Shaping a minibinder against a viral A-type inclusion protein

The target, a viral A-type inclusion protein from Arsenicibacter rosenii, or possibly one domain of it: MLLAFTACQSKTEQHEHHHGGAAKVVAEIDSVGQLEQEILAIHDSIMPQMSELMRLKKTVSAKIEATKDEAVKKGGLAVSGELEQADQAMMSWMNQYNGDTLKKLQPAQAMAYLRDQHGKVTEMRRTMHTSIDHAKAYVQP

The starting design, an 82-residue minibinder: MSEEEREILEQAETLLEMMERMGVDPENMSAMWARTLYKIGARLTDDEEIKEELEELWERGDYERAGRKGLEVLEEARARAR

Structure prediction before any mutation:
């Protein structure tokens, strides 16, 4: 009389057979969003440092041009190179991070992408901080 | 002008210089360039309707339009500061 209920329960049981996978997928979706927000927050925090980096590139260049001491000049060139590498890393990362591609990936693939990107943006932040610190020490009177 | 406004304007100038150096095309920019433009634009403008427009464009996933609108705000602010 109510065989339709039995058929619906069978479909439900097949879907329930995958419940562990579905719950894990939902948890992975939440983790994807959290990891992306961490990456974006790291990036957003670096923008003021880019302004300081650009000011330091000019100050370092000016000190290099003004000095007659070869050791000071050599140190300045090394610091200037570090600043340029940090500059390029920031701009390169901004060009290659792709949120549209992320939305097309399955949750496990999205997590793998974001873990890789988190490593990249974290290294970029470290490089930015290090280059700025070295440049500030170099330009100190 | 306030110290915060001056710092936001400096960041806007920095961003515009970066875009010029990289040859960023406003009609085909990555989401990160668009995000940076929209967020700095939203901080730079005093117009609440513009802020709401930027946020809506971003939230619905229209990243390129959000970035282009942010760029308009930054360029207008630069012109006014001169």
């Amino acid at each position: 009389m109510l065989l339709a209920f039995t058929a619906c329960q069978s479909k439900t049981e097949q879907h329930e057979h995958h419940h562990g996978g579905a719950a894990k997928v939902v948890a992975e979706i939440d983790s994807v969003g959290q990891l992306e927000q961490e990456i974006l927050a790291i990036h957003d925090s670096i923008m003021p440092q880019m302004s300081e980096l650009m000011r330091l590139k000019k100050t370092v260049s000016a000190k290099i041009e003004a000095t007659k001491d070869e050791a000071v000049k050599k140190g300045g060139l090394a610091v200037s190179g570090e600043l340029e590498q940090a500059d390029q890393a920031m701009m390169s990362w901004m060009n290659q991070y792709n949120g549209d591609t992320l939305k097309k990936l399955q949750p496990a693939q999205a997590m793998a992408y974001l873990r890789d990107q988190h490593g990249k943006v974290t290294e970029m932040r470290r490089t930015m901080h290090t280059s700025i610190d070295h440049a500030k020490a170099y330009v100190q009177p | 002008m306030s110290e915060e406004e001056r710092e936001i304007l400096e960041q806007a100038e920095t961003l515009l210089e970066m875009m010029e150096r990289m040859g960023v095309d406003p009609e085909n920019m990555s989401a990160m360039w668009a995000r940076t433009l929209y967020k700095i634009g939203a901080r730079l403008t005093d117009d609440e309707e513009i802020k709401e427009e930027l946020e809506e464009l971003w939230e619905r996933g229209d990243y390129e339009r959000a970035g282009r609108k942010g760029l308009e705000v930054l360029e207008e602010a630069r012109a006014r500061a001169r």

The site was a mostly helical face of the target, rich in methionine. Met47, Met50, Met54, Met91 and Met94 formed a nonpolar patch, bordered by charged and polar residues such as Asp44, Arg55, Asp87 and Asn95. The binder met it with its first two helices and the loop between them.

Every structure and outcome here came from computer prediction, and none was measured at the bench. Each candidate was built on the best design so far, the parent, and compared with it.

We began with p.Lys39Met, in the binder's second helix, where lysine rested against the target's Asp44. The substitution was predicted to be harmless, without being a gain. Methionine touched the same aspartate, so the charge seemed to matter little at this stage. The parent stayed.

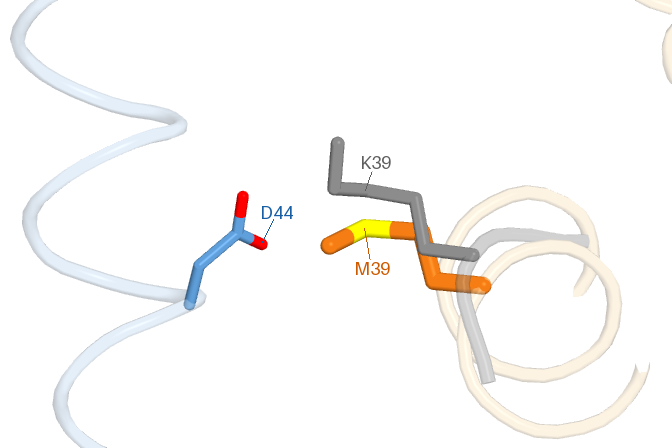
The p.Lys39Met substitution beside the target's Asp44, with the old side chain gray, the new one orange and target residues blue. The close-ups each come from a single predicted structure, whose polar contacts are dashed; a bond that most other predictions lack is treated as absent in the text.

Near the start of that helix, p.Met32Pro replaced a methionine that reached the target's Leu40, His43, Trp93, Met94 and Tyr97. The modelled interface improved, and this candidate became the parent. Proline kept only the last three partners. It suits the first turn of a helix, so it may have steadied the backbone while fitting compactly against the aromatic rings.

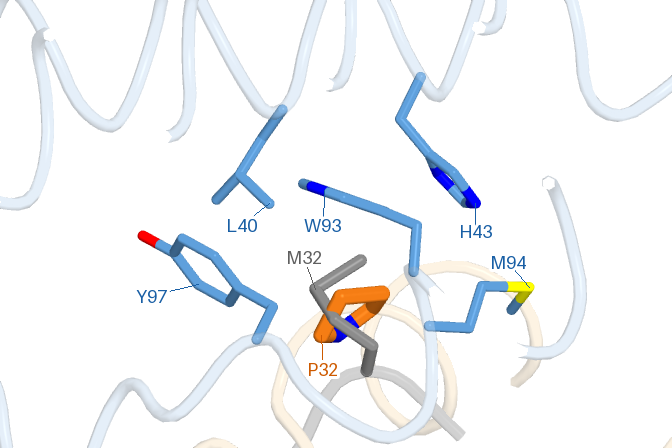
Binder p.Met32Pro with the target's Leu40, His43, Trp93, Met94 and Tyr97.

In the first helix, p.Glu10Asp shortened a glutamate that lay against the target's Ser51 and Arg55, forming a salt bridge with the arginine. The candidate ranked about level and was set aside. Aspartate merely grazed Ser51, which suggested that the bridge contributed little.

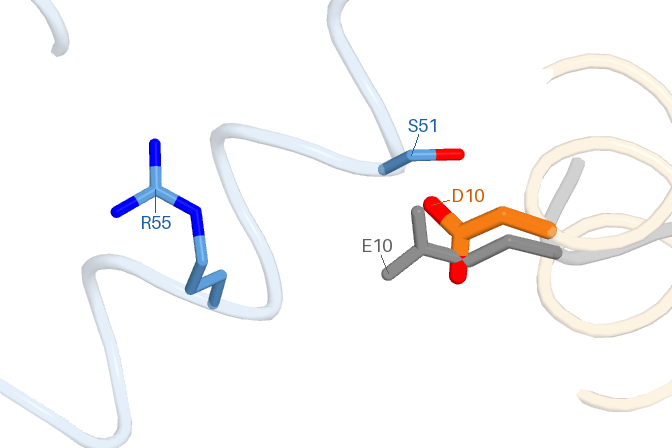
Binder p.Glu10Asp with the target's Ser51 and Arg55.

Next came p.Trp33Glu, at a second-helix tryptophan that covered the target's Met94 and hydrogen-bonded to Asn95. This was predicted to be harmful. Glutamate still touched Met94, but the Asn95 bond vanished, as did one from the binder's Ser30 to the Met94 backbone. A carboxylate was probably a poor replacement for a broad ring that donates a hydrogen bond.

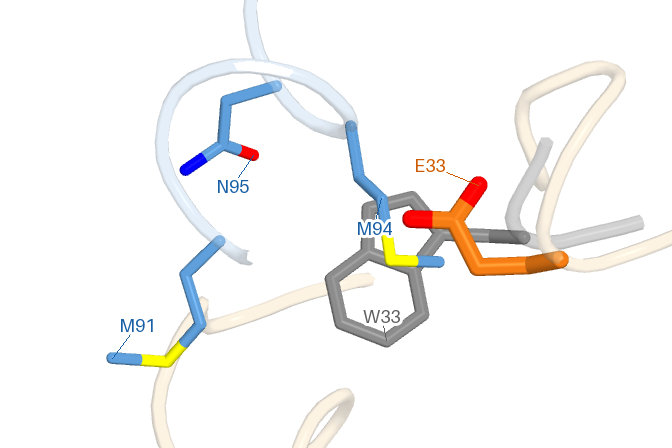
Binder p.Trp33Glu with the target's Met91, Met94 and Asn95.

The pair p.Glu10Ile + p.Leu15Phe changed that bridging glutamate and a first-helix leucine that only brushed the target's Met47. The ranking hardly moved, and neither was kept. Isoleucine gave up the bridge, while phenylalanine settled against Met47 and Met94. Their effects may have cancelled, or both may have been small.

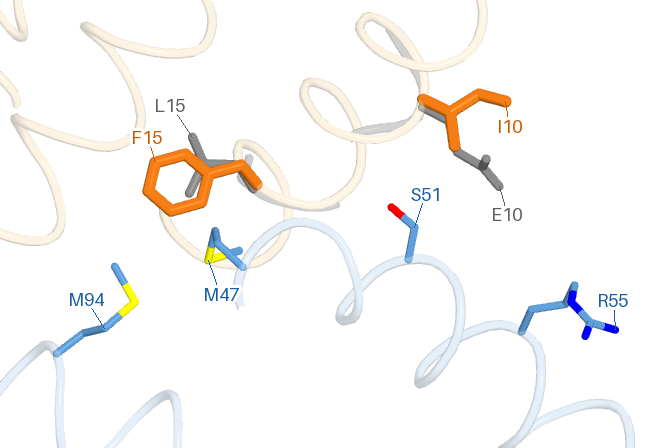
Binder p.Glu10Ile + p.Leu15Phe with the target's Met47, Ser51, Arg55 and Met94.

At the head of the second helix, p.Ala31Asn altered an alanine that sat against the target's Tyr97. The modelled interface was essentially unchanged, so the parent stood. Asparagine only skimmed Gly99 and Asp100, apparently trading one minor contact for others.

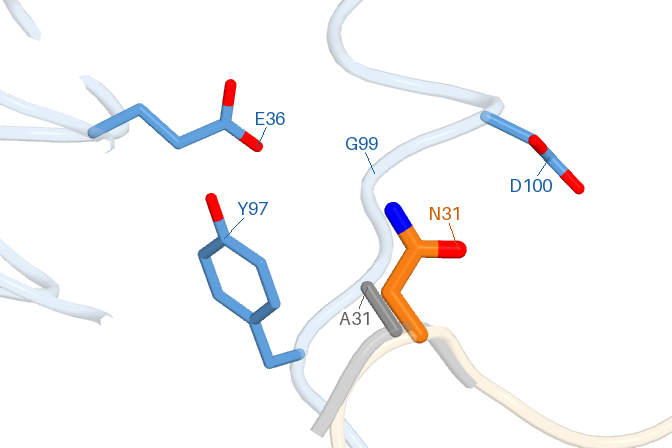
Binder p.Ala31Asn with the target's Glu36, Tyr97, Gly99 and Asp100.

With p.Met22Phe + p.Val24Ile, the substitutions fell on a first-helix methionine touching the target's Met91 and Asn95, and a loop valine just within reach of Asn95. The candidate ranked worse. Both new residues kept the same partners, so the contacts gave no explanation. Crowding was possible, but neither substitution could be blamed individually.

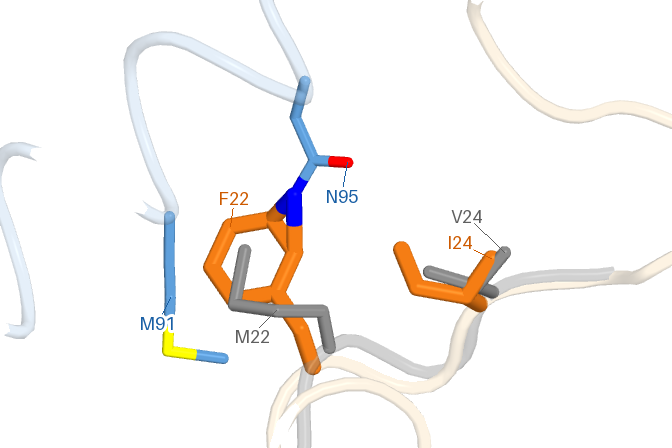
Binder p.Met22Phe + p.Val24Ile with the target's Met91 and Asn95.

Then p.Met18Ile changed a first-helix methionine nestled among the target's Met47, Met50 and Met91. The modelled interface deteriorated sharply. Isoleucine lost Met47 and picked up Met54. Though nonpolar, it is shorter and branches near the backbone, so it probably could not follow methionine's path into the patch.

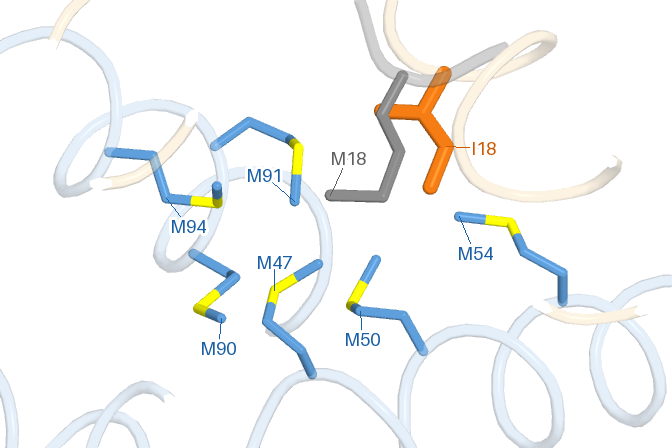
Binder p.Met18Ile with target residues including Met47, Met50, Met54 and Met91.

At the same methionine, p.Met18Phe offered those three partners an aromatic ring. It ranked worse than the parent. Phenylalanine touched Met50, Met54, Asp87 and Met91 but also missed Met47, suggesting that shape mattered more than added bulk.

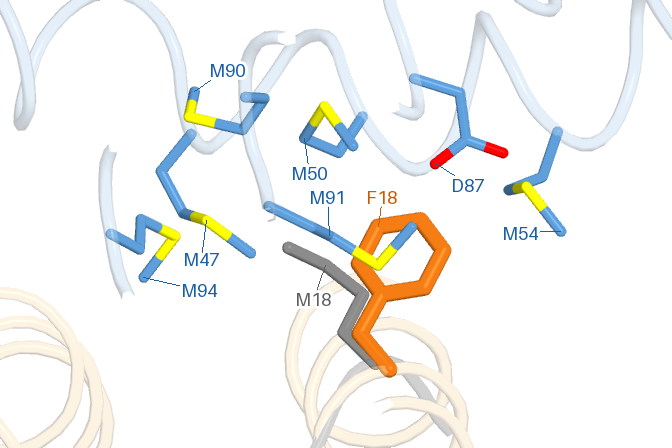
Binder p.Met18Phe with target residues including Met47, Met50, Met54, Asp87 and Met91.

The substitution p.Met18Arg brought a long, charged side chain to that cluster. The prediction was that it did harm. Arginine formed a salt bridge with the target's Asp87, but approached the like-charged Lys57 and left Met47 and Met50. The binder's Thr14 also lost its hydrogen bond to Ser51. All three replacements had abandoned Met47, so the position seemed to need a flexible, nonpolar chain. Met18 stayed.

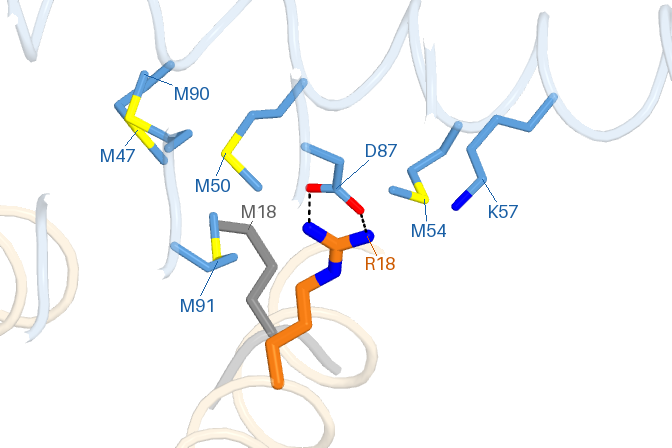
Binder p.Met18Arg with target residues including Met47, Met50, Lys57, Asp87 and Met91.

Back on the second helix, p.Ala31Leu + p.Ala34Arg replaced the alanine beside the target's Tyr97 and another with no stable contact. This candidate ranked better and became the parent. Leucine lightly touched Glu36, Leu40 and Tyr97, while arginine made a salt bridge to Asp100. That new charge pair was a plausible reason, although neither substitution was tested alone.

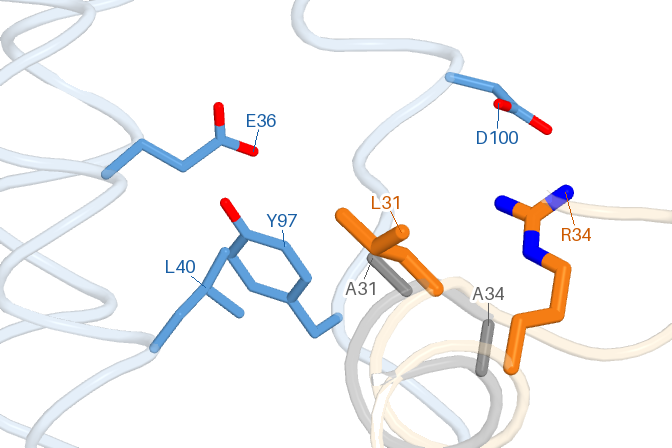
Binder p.Ala31Leu + p.Ala34Arg with the target's Glu36, Leu40, Tyr97 and Asp100.

In p.Thr14Pro + p.Tyr63Asp, the first-helix threonine had contacted the target's Met50 and hydrogen-bonded to Ser51, while the fourth-helix tyrosine had grazed Lys103. The pair was predicted to be very harmful. Proline kept the packing without the hydrogen bond, aspartate held no lasting contact, and the binder's Glu10 and Met18 lost Ser51 and Met47, respectively. A mid-helix proline may have distorted the binder, but removing the tyrosine could also have contributed.

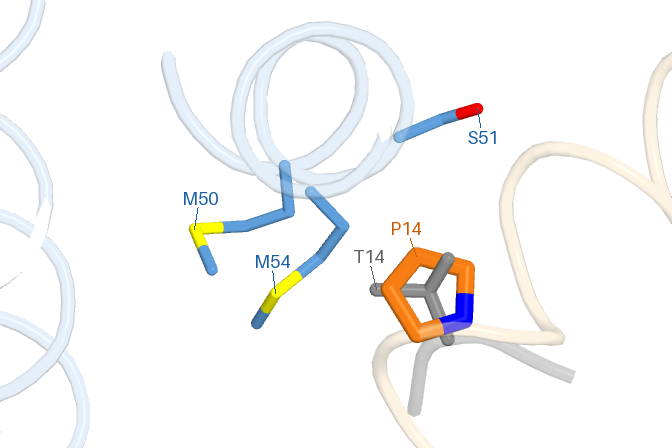
Binder p.Thr14Pro with the target's Met50, Ser51 and Met54.

In the connecting loop, p.Met29Pro changed a residue with no persistent target contact. The modelled interface deteriorated. Proline made none either, but the bridge from the binder's Arg34 to the target's Asp100 disappeared. A stiffer loop may have shifted the second helix.

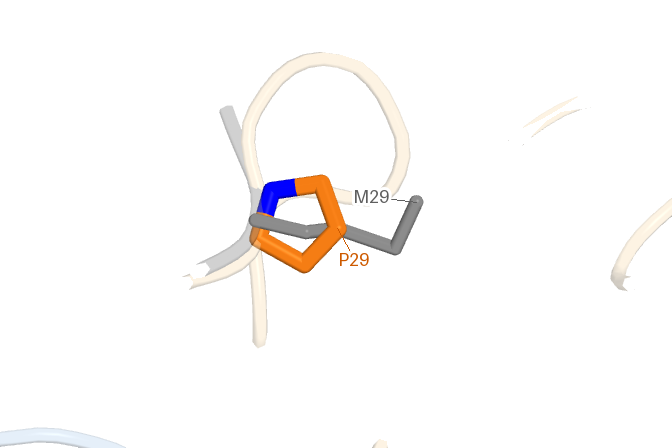
Binder p.Met29Pro, with no target residue near enough to be drawn.

Then p.Pro32Phe revisited the proline lying against the target's Trp93, Met94 and Tyr97. The candidate ranked far worse. Phenylalanine reached Leu40 and His43 too, as methionine once had, but the binder's Ser30 and Trp33 lost their hydrogen bonds to the target. Both larger residues had now trailed proline, perhaps because compactness and rigidity seated this helix better.

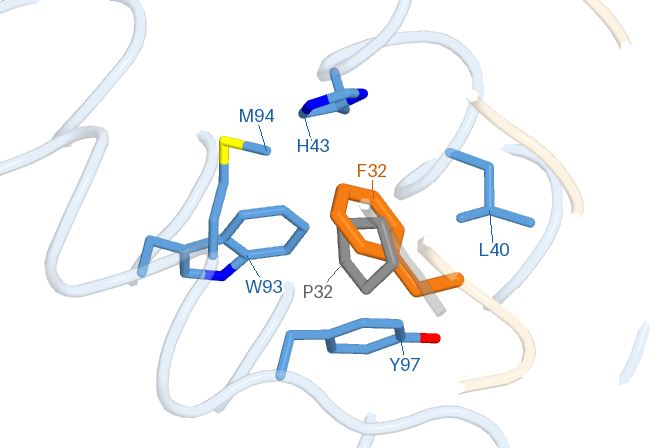
Binder p.Pro32Phe with the target's Leu40, His43, Trp93, Met94 and Tyr97.

With p.Met22Ala, the methionine against the target's Met91 and Asn95 shrank to a methyl group. This was predicted to be helpful, and it gave a new parent. Alanine still touched Met91, its backbone hydrogen-bonded to Asn95, and the binder's Trp33 gained contact with Met91. Less bulk probably allowed a closer approach, consistent with the earlier setback in the pair containing Phe22.

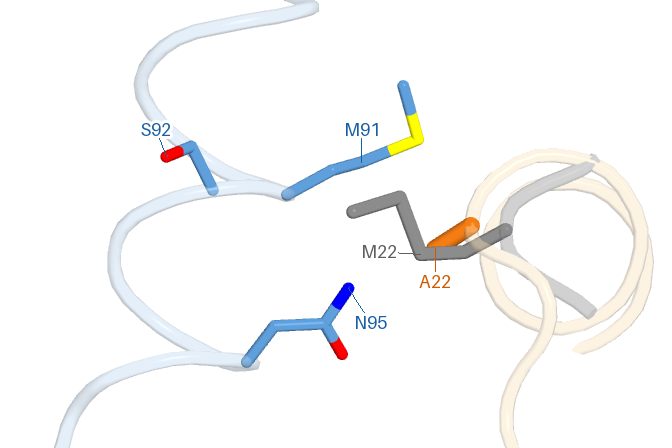
Binder p.Met22Ala with the target's Met91, Ser92 and Asn95.

On the second helix, p.Arg35Tyr replaced an arginine that leaned on the target's Leu40 and formed a salt bridge with Asp44. The modelled interface deteriorated, and the parent was retained. Tyrosine touched both residues but could not pair charges, and the binder's Lys39 lost the bridge it had by then formed to Asp44. This acidic spot apparently favored a positive partner.

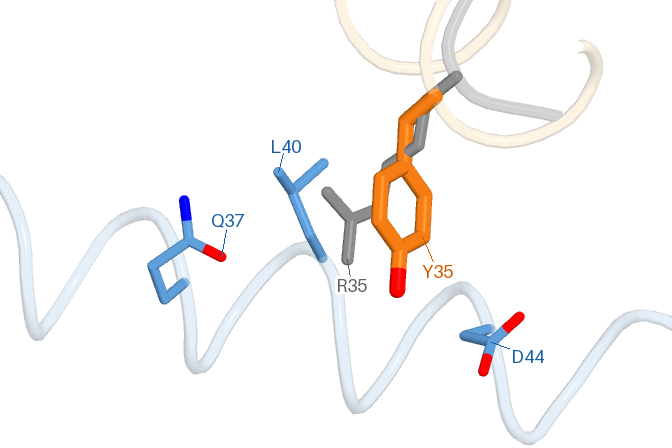
Binder p.Arg35Tyr with the target's Gln37, Leu40 and Asp44.

The best design overall carried p.Met22Ala + p.Ala31Leu + p.Met32Pro + p.Ala34Arg. It ranked far better than the start, and its interface was predicted with confidence.

Its sequence was: MSEEEREILEQAETLLEMMERAGVDPENMSLPWRRTLYKIGARLTDDEEIKEELEELWERGDYERAGRKGLEVLEEARARAR

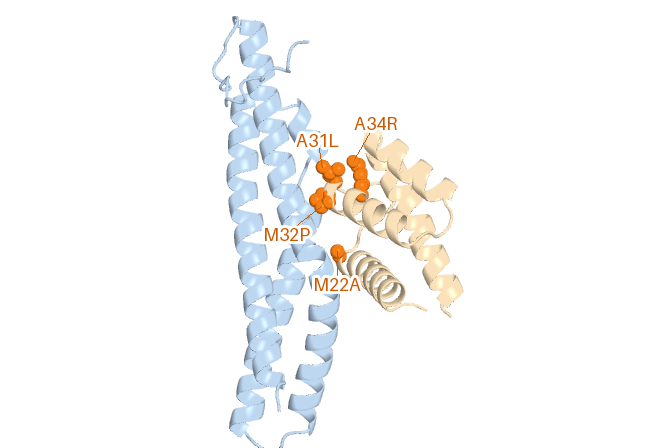
The whole final complex, with the target pale blue, the binder pale orange and side chains differing from the start as orange spheres.

What did this target want from a binder? The predictions favored a flexible methionine at binder position 18, among the target's Met47, Met50 and Met91, and tryptophan at 33, covering Met94 and bonding to Asn95. They favored compact residues nearby, alanine at 22 and proline at 32. At the edges they favored arginine at 35 facing Asp44 and, as a pair, leucine at 31 with arginine at 34 facing Asp100. Thr14 and Ser30 supplied hydrogen bonds in the best model, while positions 10 and 39 appeared tolerant when tested.

The predictions argued against branched, aromatic or charged replacements at 18, bulk at 32, an acid at 33, tyrosine at 35 and proline at 29. Less certainly, since these came in pairs, they discouraged a ring at 22 and proline at 14. Overall, they favored a close fit over simply touching more of the target.